# Substitutions in a minibinder against the Caskin-2 SH3 domain

The target is the SH3 domain of Caskin-2 from Xenopus laevis.

Target sequence: SGILKVRALKDFWNAHDPTALNIRAGDLITVLEQHPDGRWKGHIHDPQKGTDRVGFFPPSIVEVISK

Starting binder sequence: NAGGNKSLPELLREFREAAMRVEARFERGELSAREAYAAIETAFERIYRQARSYAERRRINEFDQRLMLRLIRLVRRAAAQ

Predicted starting complex, target first:
Amino acid sequence: SGILKVRALKDFWNAHDPTALNIRAGDLITVLEQHPDGRWKGHIHDPQKGTDRVGFFPPSIVEVISK
Amino acid sequence: NAGGNKSLPELLREFREAAMRVEARFERGELSAREAYAAIETAFERIYRQARSYAERRRINEFDQRLMLRLIRLVRRAAAQ
């Protein structure tokens, strides 16, 4: 389809920015939007907890997963 | 960032209305999934920069979480059919 997926290489969080996506290394992130300011917006679904999170993250800490 | 003159309820109402329009256009086939995500994000940025406090920023972000998850579910349904 064209939905970009990436995998986190490092942990990321920012307690001072409510829009930041809290990420653990290994997380699979679906990229929703790539902003001109360099931030990407992503979605993480946690199947064990049944939760979903959306937020911004730096693309420098992820690797692209080929289709 | 400089706060706007709109109250939080007004900001959330505007955001909801914008999101509903995007969802309708997506369901009518007028927007691709990427265009729909981009449109919600544009509305979010416009609303978010008008927040006057950390508490308001948190509330708008929580609302964005709900709106984006709703769109994600719509996109998934459309892709399944």

Every structure and every effect on binding described here comes from computation, not from experiment.

## Variant 1: p.Glu41Asn

Binder Glu41, in helix 2, rests against target His35 and Phe56 and forms a salt bridge with target Lys41. What would you expect asparagine here to do to binding strength?

Result: It is predicted to strengthen binding greatly, and this variant becomes the running best. Asn41 hydrogen-bonds to target Glu33 and Lys41, while binder Met68 gains contact with that lysine. A compact, neutral polar group probably suits a site bordered by both charges.

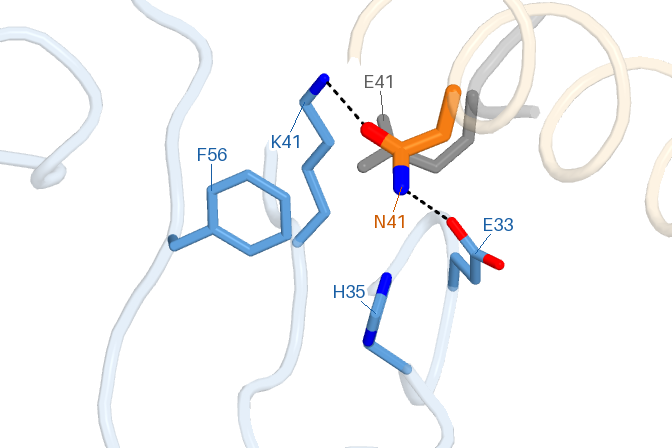
Close-up of p.Glu41Asn, with the old side chain gray, the new one orange, and target Glu33, His35, Lys41 and Phe56 blue. Throughout, dashed lines are the polar contacts of just the one model drawn; the text follows the consensus of the predictions, so the two can differ.

## Variant 2: p.Arg57Lys

Binder Arg57, in helix 3, only grazes target Pro18. What consequence do you predict for target engagement when it becomes lysine?

Result: Engagement is predicted to be stronger, and the substitution is carried forward. Lys57 keeps the positive charge and the same marginal contact with Pro18, so the contacts do not explain the gain.

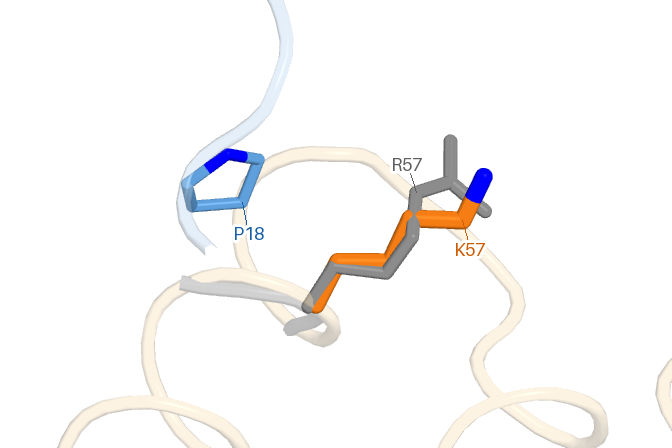
The p.Arg57Lys substitution beside target Pro18.

## Variant 3: p.Met68Tyr

Binder Met68, in helix 3, lies against target Lys41 and Val54. Would you expect tyrosine to help the binder engage the target?

Result: No, it is expected to hinder engagement severely, so Met68 stays. Tyr68 keeps both contacts and adds target Leu32, but the hydrogen bonds from binder Asn41 to target Glu33 and from binder Glu45 to target His35 disappear. Although helix 2 gains other contacts, the rigid ring may disturb a fit that flexible methionine allows.

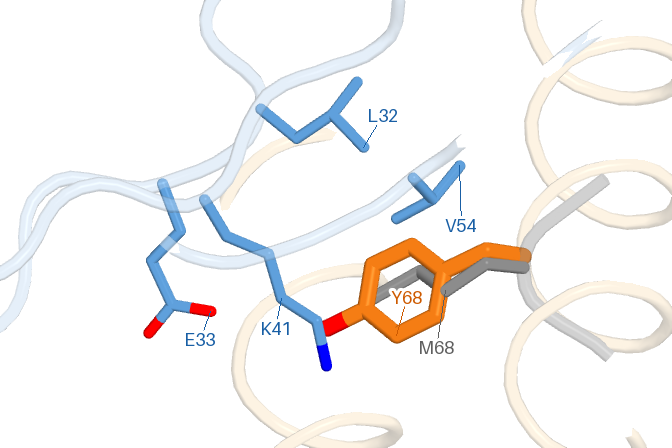
The p.Met68Tyr substitution with target Leu32, Glu33, Lys41 and Val54.

## Variant 4: p.Leu69Ala

Binder Leu69, in helix 3, contacts target Asp52 and Val54. With alanine here, is the binder worse than the running best?

Result: Yes, its predicted binding is far worse, and leucine is kept. Ala69 scarcely reaches Asp52 and loses Val54, and some helix 2 packing also goes. A methyl group is probably too short to cover this surface.

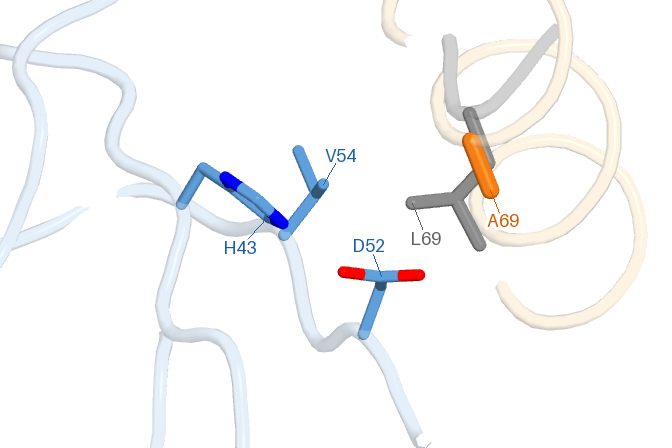
The p.Leu69Ala substitution with target His43, Asp52 and Val54.

## Variant 5: p.Gln65Glu

Binder Gln65, in helix 3, sits against target Val54 and hydrogen-bonds to its backbone. Does the binder attach better with glutamate here?

Result: No, it is predicted to attach less well, so Gln65 remains. Glu65 makes the same contacts, which leaves the loss unexplained. One possibility is that a negative charge is unwelcome near target Asp52.

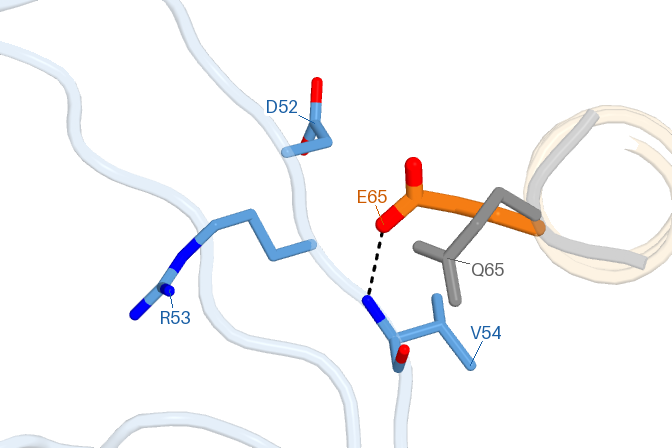
The p.Gln65Glu substitution with target Asp52, Arg53 and Val54.

## Variant 6: p.Glu45Thr

Binder Glu45, in helix 2, packs against and hydrogen-bonds to target His35. It also forms a salt bridge with target Arg39 and lies near the like charge of target Asp37. What, if anything, would threonine do to binding strength?

Result: It is predicted to weaken binding greatly, and the running best stands. Thr45 has no lasting target contact, and binder Asn41 shifts its packing from target Phe56 to Lys41. The short, branched side chain probably cannot span the gap.

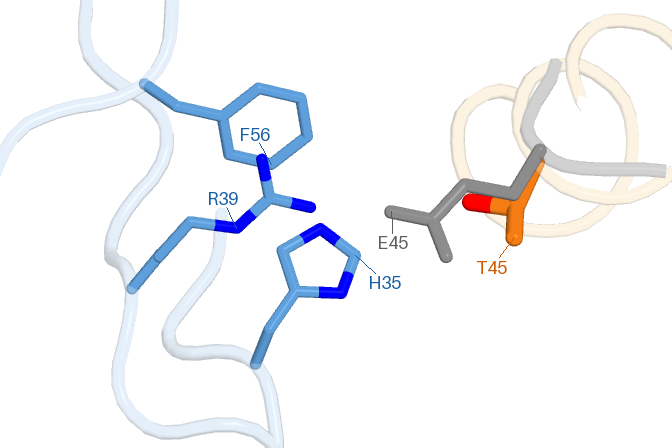
The p.Glu45Thr substitution with target His35, Arg39 and Phe56.

## Variant 7: p.Tyr37Met

Binder Tyr37, in helix 2, leans on target Leu32. How do you predict methionine will affect engagement?

Result: Computed engagement is much weaker, so tyrosine stays. This variant cannot be placed reliably on the target, and its contacts are unknown. The broad ring may offer Leu32 a surface that a slender, flexible chain cannot.

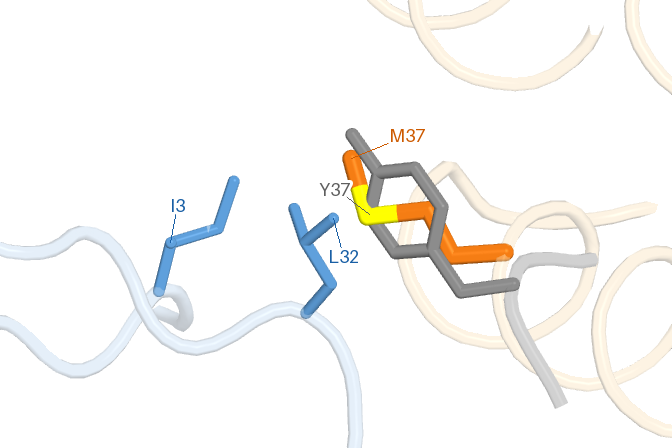
The p.Tyr37Met substitution with target Ile3 and Leu32.

## Variant 8: p.Glu45Leu

Binder Glu45 pairs with target Arg39 and touches target His35. Would you expect nonpolar leucine to help engagement?

Result: No, predicted engagement is about the same, and the running best keeps Glu45. Leu45 nestles against target His35 and Phe56. This packing, perhaps with relief of the repulsion from target Asp37, seems to offset the lost salt bridge and hydrogen bond.

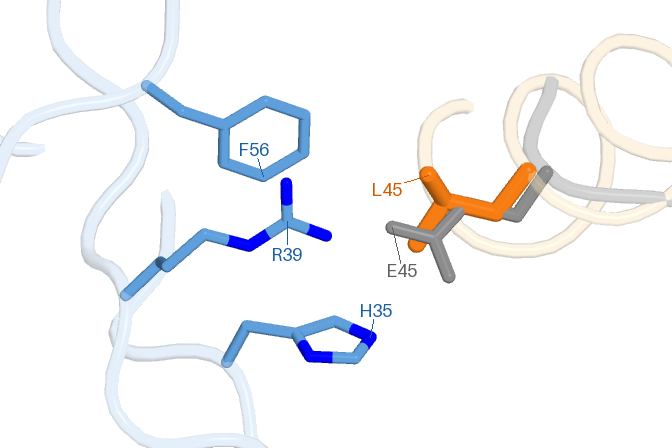
The p.Glu45Leu substitution with target His35, Arg39 and Phe56.

## Variant 9: p.Ile72Tyr

Binder Ile72, in helix 3, fits against target Leu32 and His43. Does tyrosine make this a worse binder than the running best?

Result: Yes, modelled binding is far worse, and Ile72 is retained. The arrangement of the complex is too uncertain to assign contacts. The larger ring may fit poorly where a compact aliphatic group sits.

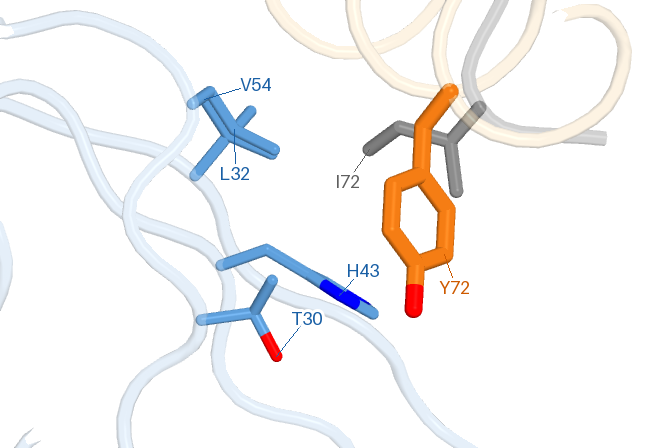
The p.Ile72Tyr substitution with target Thr30, Leu32, His43 and Val54.

## Variant 10: p.Glu45Asn

Binder Glu45 reaches both His35 and Arg39 of the target. Can you say whether the binder attaches better with the shorter, neutral asparagine?

Result: No, it is expected to attach far less well, so glutamate stays. Asn45 still hydrogen-bonds to His35, but loses the packing against it and the salt bridge. That bond appears insufficient, even with a new contact between binder Phe44 and target Phe56.

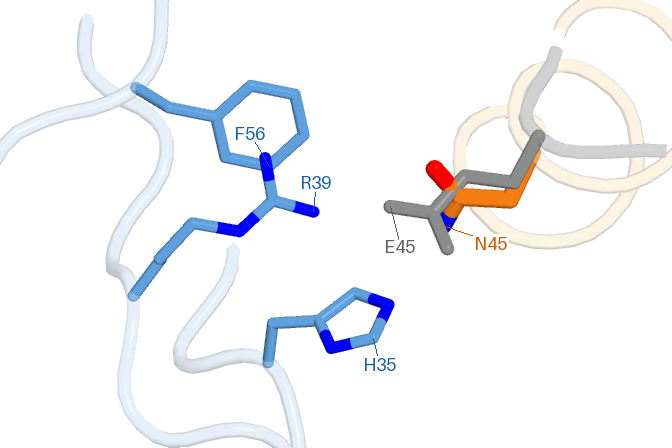
The p.Glu45Asn substitution with target His35, Arg39 and Phe56.

## Variant 11: p.Ile40Glu

Binder Ile40, in helix 2, makes no consistent contact with the target. What would you expect glutamate here to do to binding strength?

Result: It is predicted to strengthen binding greatly, and the substitution joins the running best. Glu40 just brushes target Lys41, while binder Asn41 shifts its packing from target Phe56 to that lysine. Attraction between the opposite charges may contribute, though such modest contact changes do not fully explain the gain.

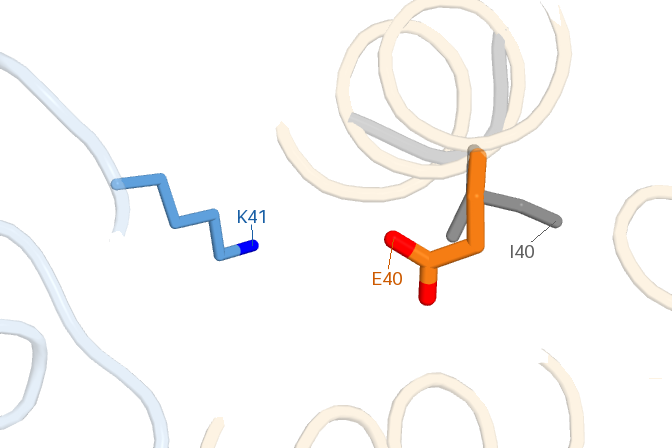
The p.Ile40Glu substitution beside target Lys41.

## Variant 12: p.Phe44Trp

Binder Phe44, in helix 2, rests on target Thr19. What do you predict for engagement with tryptophan in its place?

Result: Predicted engagement is much weaker, and Phe44 stays. No dependable binding geometry emerges, so contacts offer no explanation. The larger indole ring may crowd the interface.

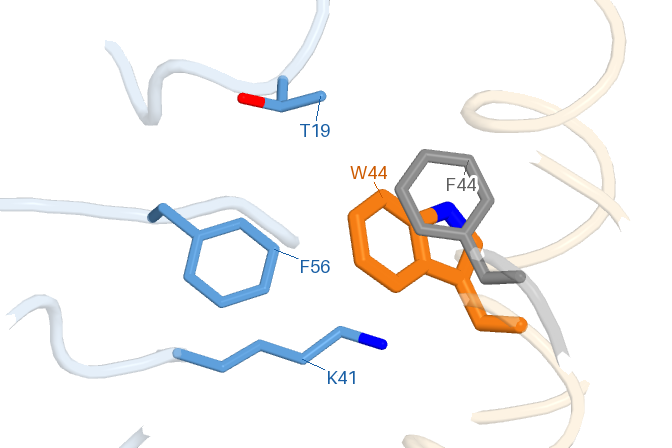
The p.Phe44Trp substitution with target Thr19, Lys41 and Phe56.

## Variant 13: p.Ile72Gln

Binder Ile72 presents a nonpolar surface to target Leu32 and His43. Would glutamine help the binder engage?

Result: No, it is predicted to hinder engagement greatly, so isoleucine remains. The binder's placement is again uncertain. Together with the tyrosine variant, this suggests a site that prefers a side chain both compact and nonpolar.

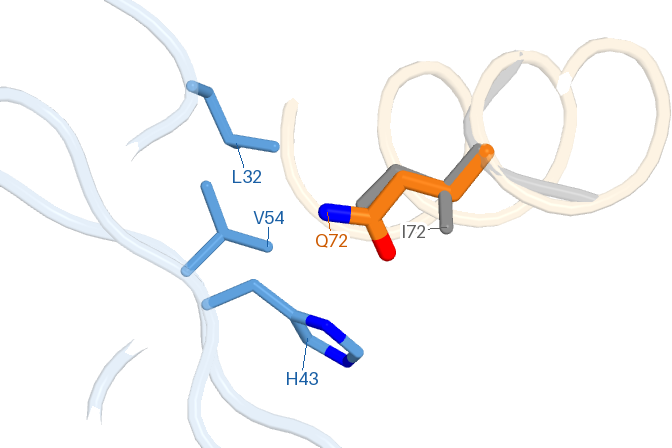
The p.Ile72Gln variant laid onto the earlier design's pose, with target Leu32, His43 and Val54.

## Variant 14: p.Leu69Tyr

In the running best, binder Leu69 lies against target Asp52. Is the binder worse with tyrosine here?

Result: Yes, computed binding is far worse, and Leu69 is kept. Tyr69 maintains the packing and adds a hydrogen bond to Asp52, so the contacts do not account for the drop. Since alanine also fares poorly, the site may favor a medium-sized aliphatic group.

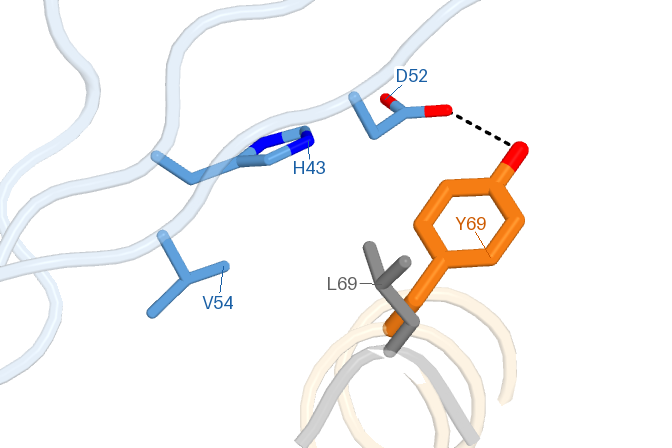
The p.Leu69Tyr substitution with target His43, Asp52 and Val54.

## Variant 15: p.Asn41Thr

Binder Asn41 touches target Glu33 and Lys41 and hydrogen-bonds to both. Does the binder attach better with threonine?

Result: No, it is predicted to attach about as before, and Asn41 stays. Thr41 contacts target Glu33, Lys41 and Phe56, keeping only the hydrogen bond to the lysine. It too is small, neutral and polar, and its added packing may make up for the missing bond.

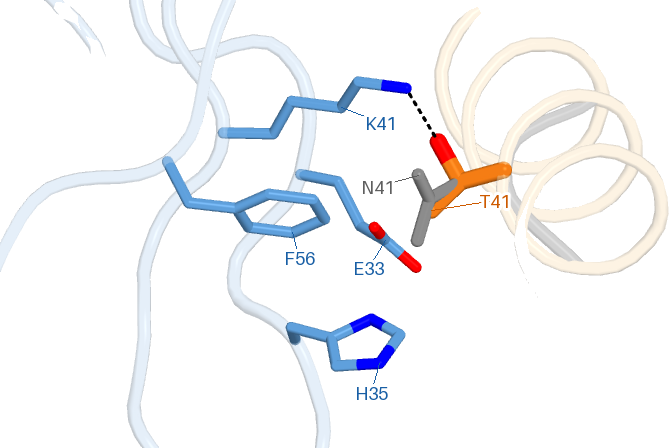
The p.Asn41Thr substitution with target Glu33, His35, Lys41 and Phe56.

## Variant 16: p.Asn41Tyr

Binder Asn41 links target Glu33 and Lys41 through its short amide. What effect on binding strength would you expect from tyrosine?

Result: Predicted binding weakens, leaving the running best unchanged. Tyr41 instead lies against target His35 and Phe56 and hydrogen-bonds to target Arg39. Binder Glu40 gains a salt bridge with target Lys41, but binder Glu45 loses its hold on His35. The ring probably intrudes on that neighbor's space.

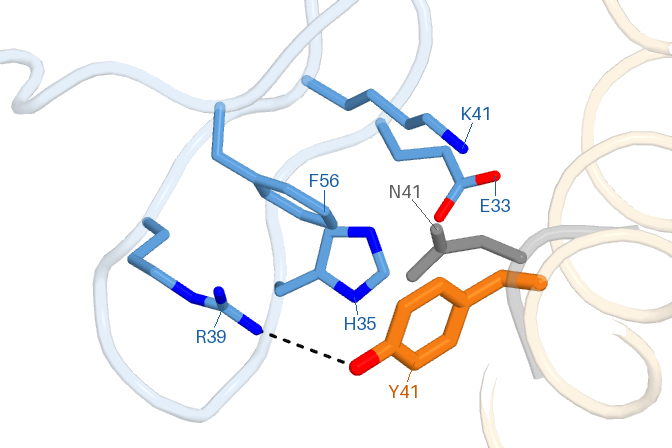
The p.Asn41Tyr substitution with target Glu33, His35, Arg39, Lys41 and Phe56.

## Variant 17: p.Glu45Gln

Binder Glu45 still contacts target His35 and Arg39, close to target Asp37. What do you predict for engagement with glutamine, similar in size but uncharged?

Result: Modelled engagement is weaker, so Glu45 remains. Gln45 only skims target Arg39 and Phe56. It seems to give up the salt bridge and His35 contacts without the compensating packing that leucine provides.

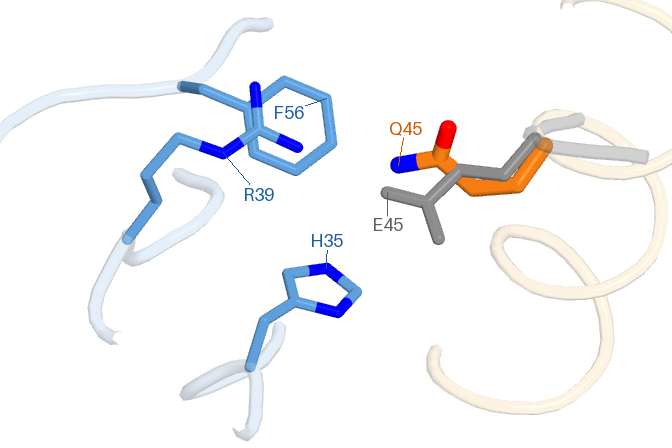
The p.Glu45Gln substitution with target His35, Arg39 and Phe56.

## Variant 18: p.Asn61Trp

Binder Asn61, in helix 3, touches target Pro18 and Thr19 and hydrogen-bonds to the Pro18 backbone. Would you expect tryptophan to help engagement?

Result: No, it is predicted to hinder engagement severely, and asparagine stays. Trp61 keeps those interactions and also reaches target Lys41, Val54, Gly55 and Phe56. However, binder Phe44 loses target Thr19, and binder Tyr54 loses its hydrogen bond to the backbone of target Ala15. The bulky ring probably gains its contacts at the expense of the surrounding fit.

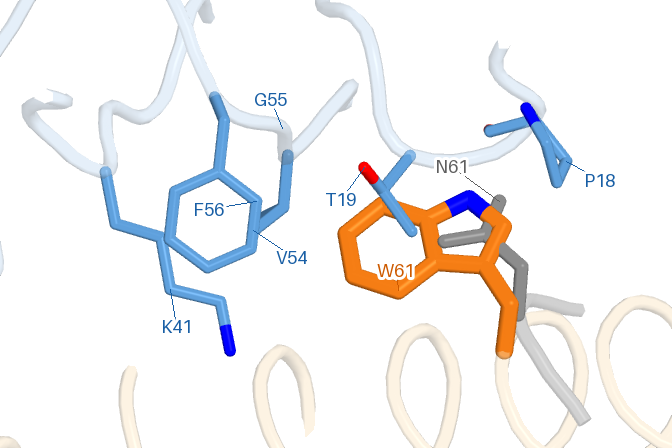
The p.Asn61Trp substitution with target Pro18, Thr19, Lys41, Val54, Gly55 and Phe56.

## The design with p.Ile40Glu, p.Glu41Asn and p.Arg57Lys

Variant 11 is the overall best. It carries these three substitutions, has a confidently modelled interface, and is predicted to bind far better than the starting design.

Final binder sequence: NAGGNKSLPELLREFREAAMRVEARFERGELSAREAYAAENTAFERIYRQARSYAEKRRINEFDQRLMLRLIRLVRRAAAQ

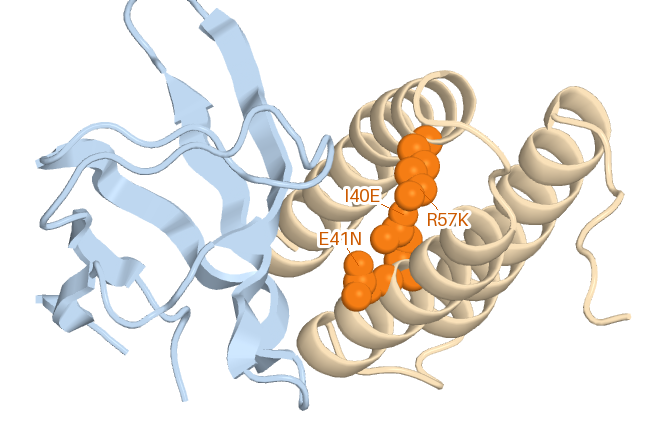
The whole final complex, with the target pale blue, the binder pale orange, and side chains that differ from the start as orange spheres.

## What this target wants from a binder

On binder helix 2, the predictions favor a small, neutral polar residue at position 41, either asparagine or threonine, facing target Glu33 and Lys41. They also favor glutamate at 40, near the same lysine. Position 45 does best with glutamate or leucine, which both pack against target His35, whereas threonine, asparagine and glutamine fall short. Tyr37 against target Leu32 and Phe44 against target Thr19 each outperform the one alternative tried.

On binder helix 3, the predictions favor medium-sized nonpolar side chains at Met68, Leu69 and Ile72, which together cover target Leu32, Lys41, His43, Asp52 and Val54. The neutral amides of binder Asn61 and Gln65 suit the target backbone at Pro18 and Val54, and lysine is preferred to arginine at binder position 57 for reasons that remain unclear. Binder Tyr48, Tyr54 and Asp64 also contact the target, the last through a salt bridge with Lys41, but no variant tests them.

The predictions argue against introducing larger aromatic rings at binder positions 41, 44, 61, 68, 69 and 72, shortening the reach of 45 or 69, placing a negative charge at 65, or making 72 polar. They favor side chains that fit alongside their neighbors over those that simply touch more of the target.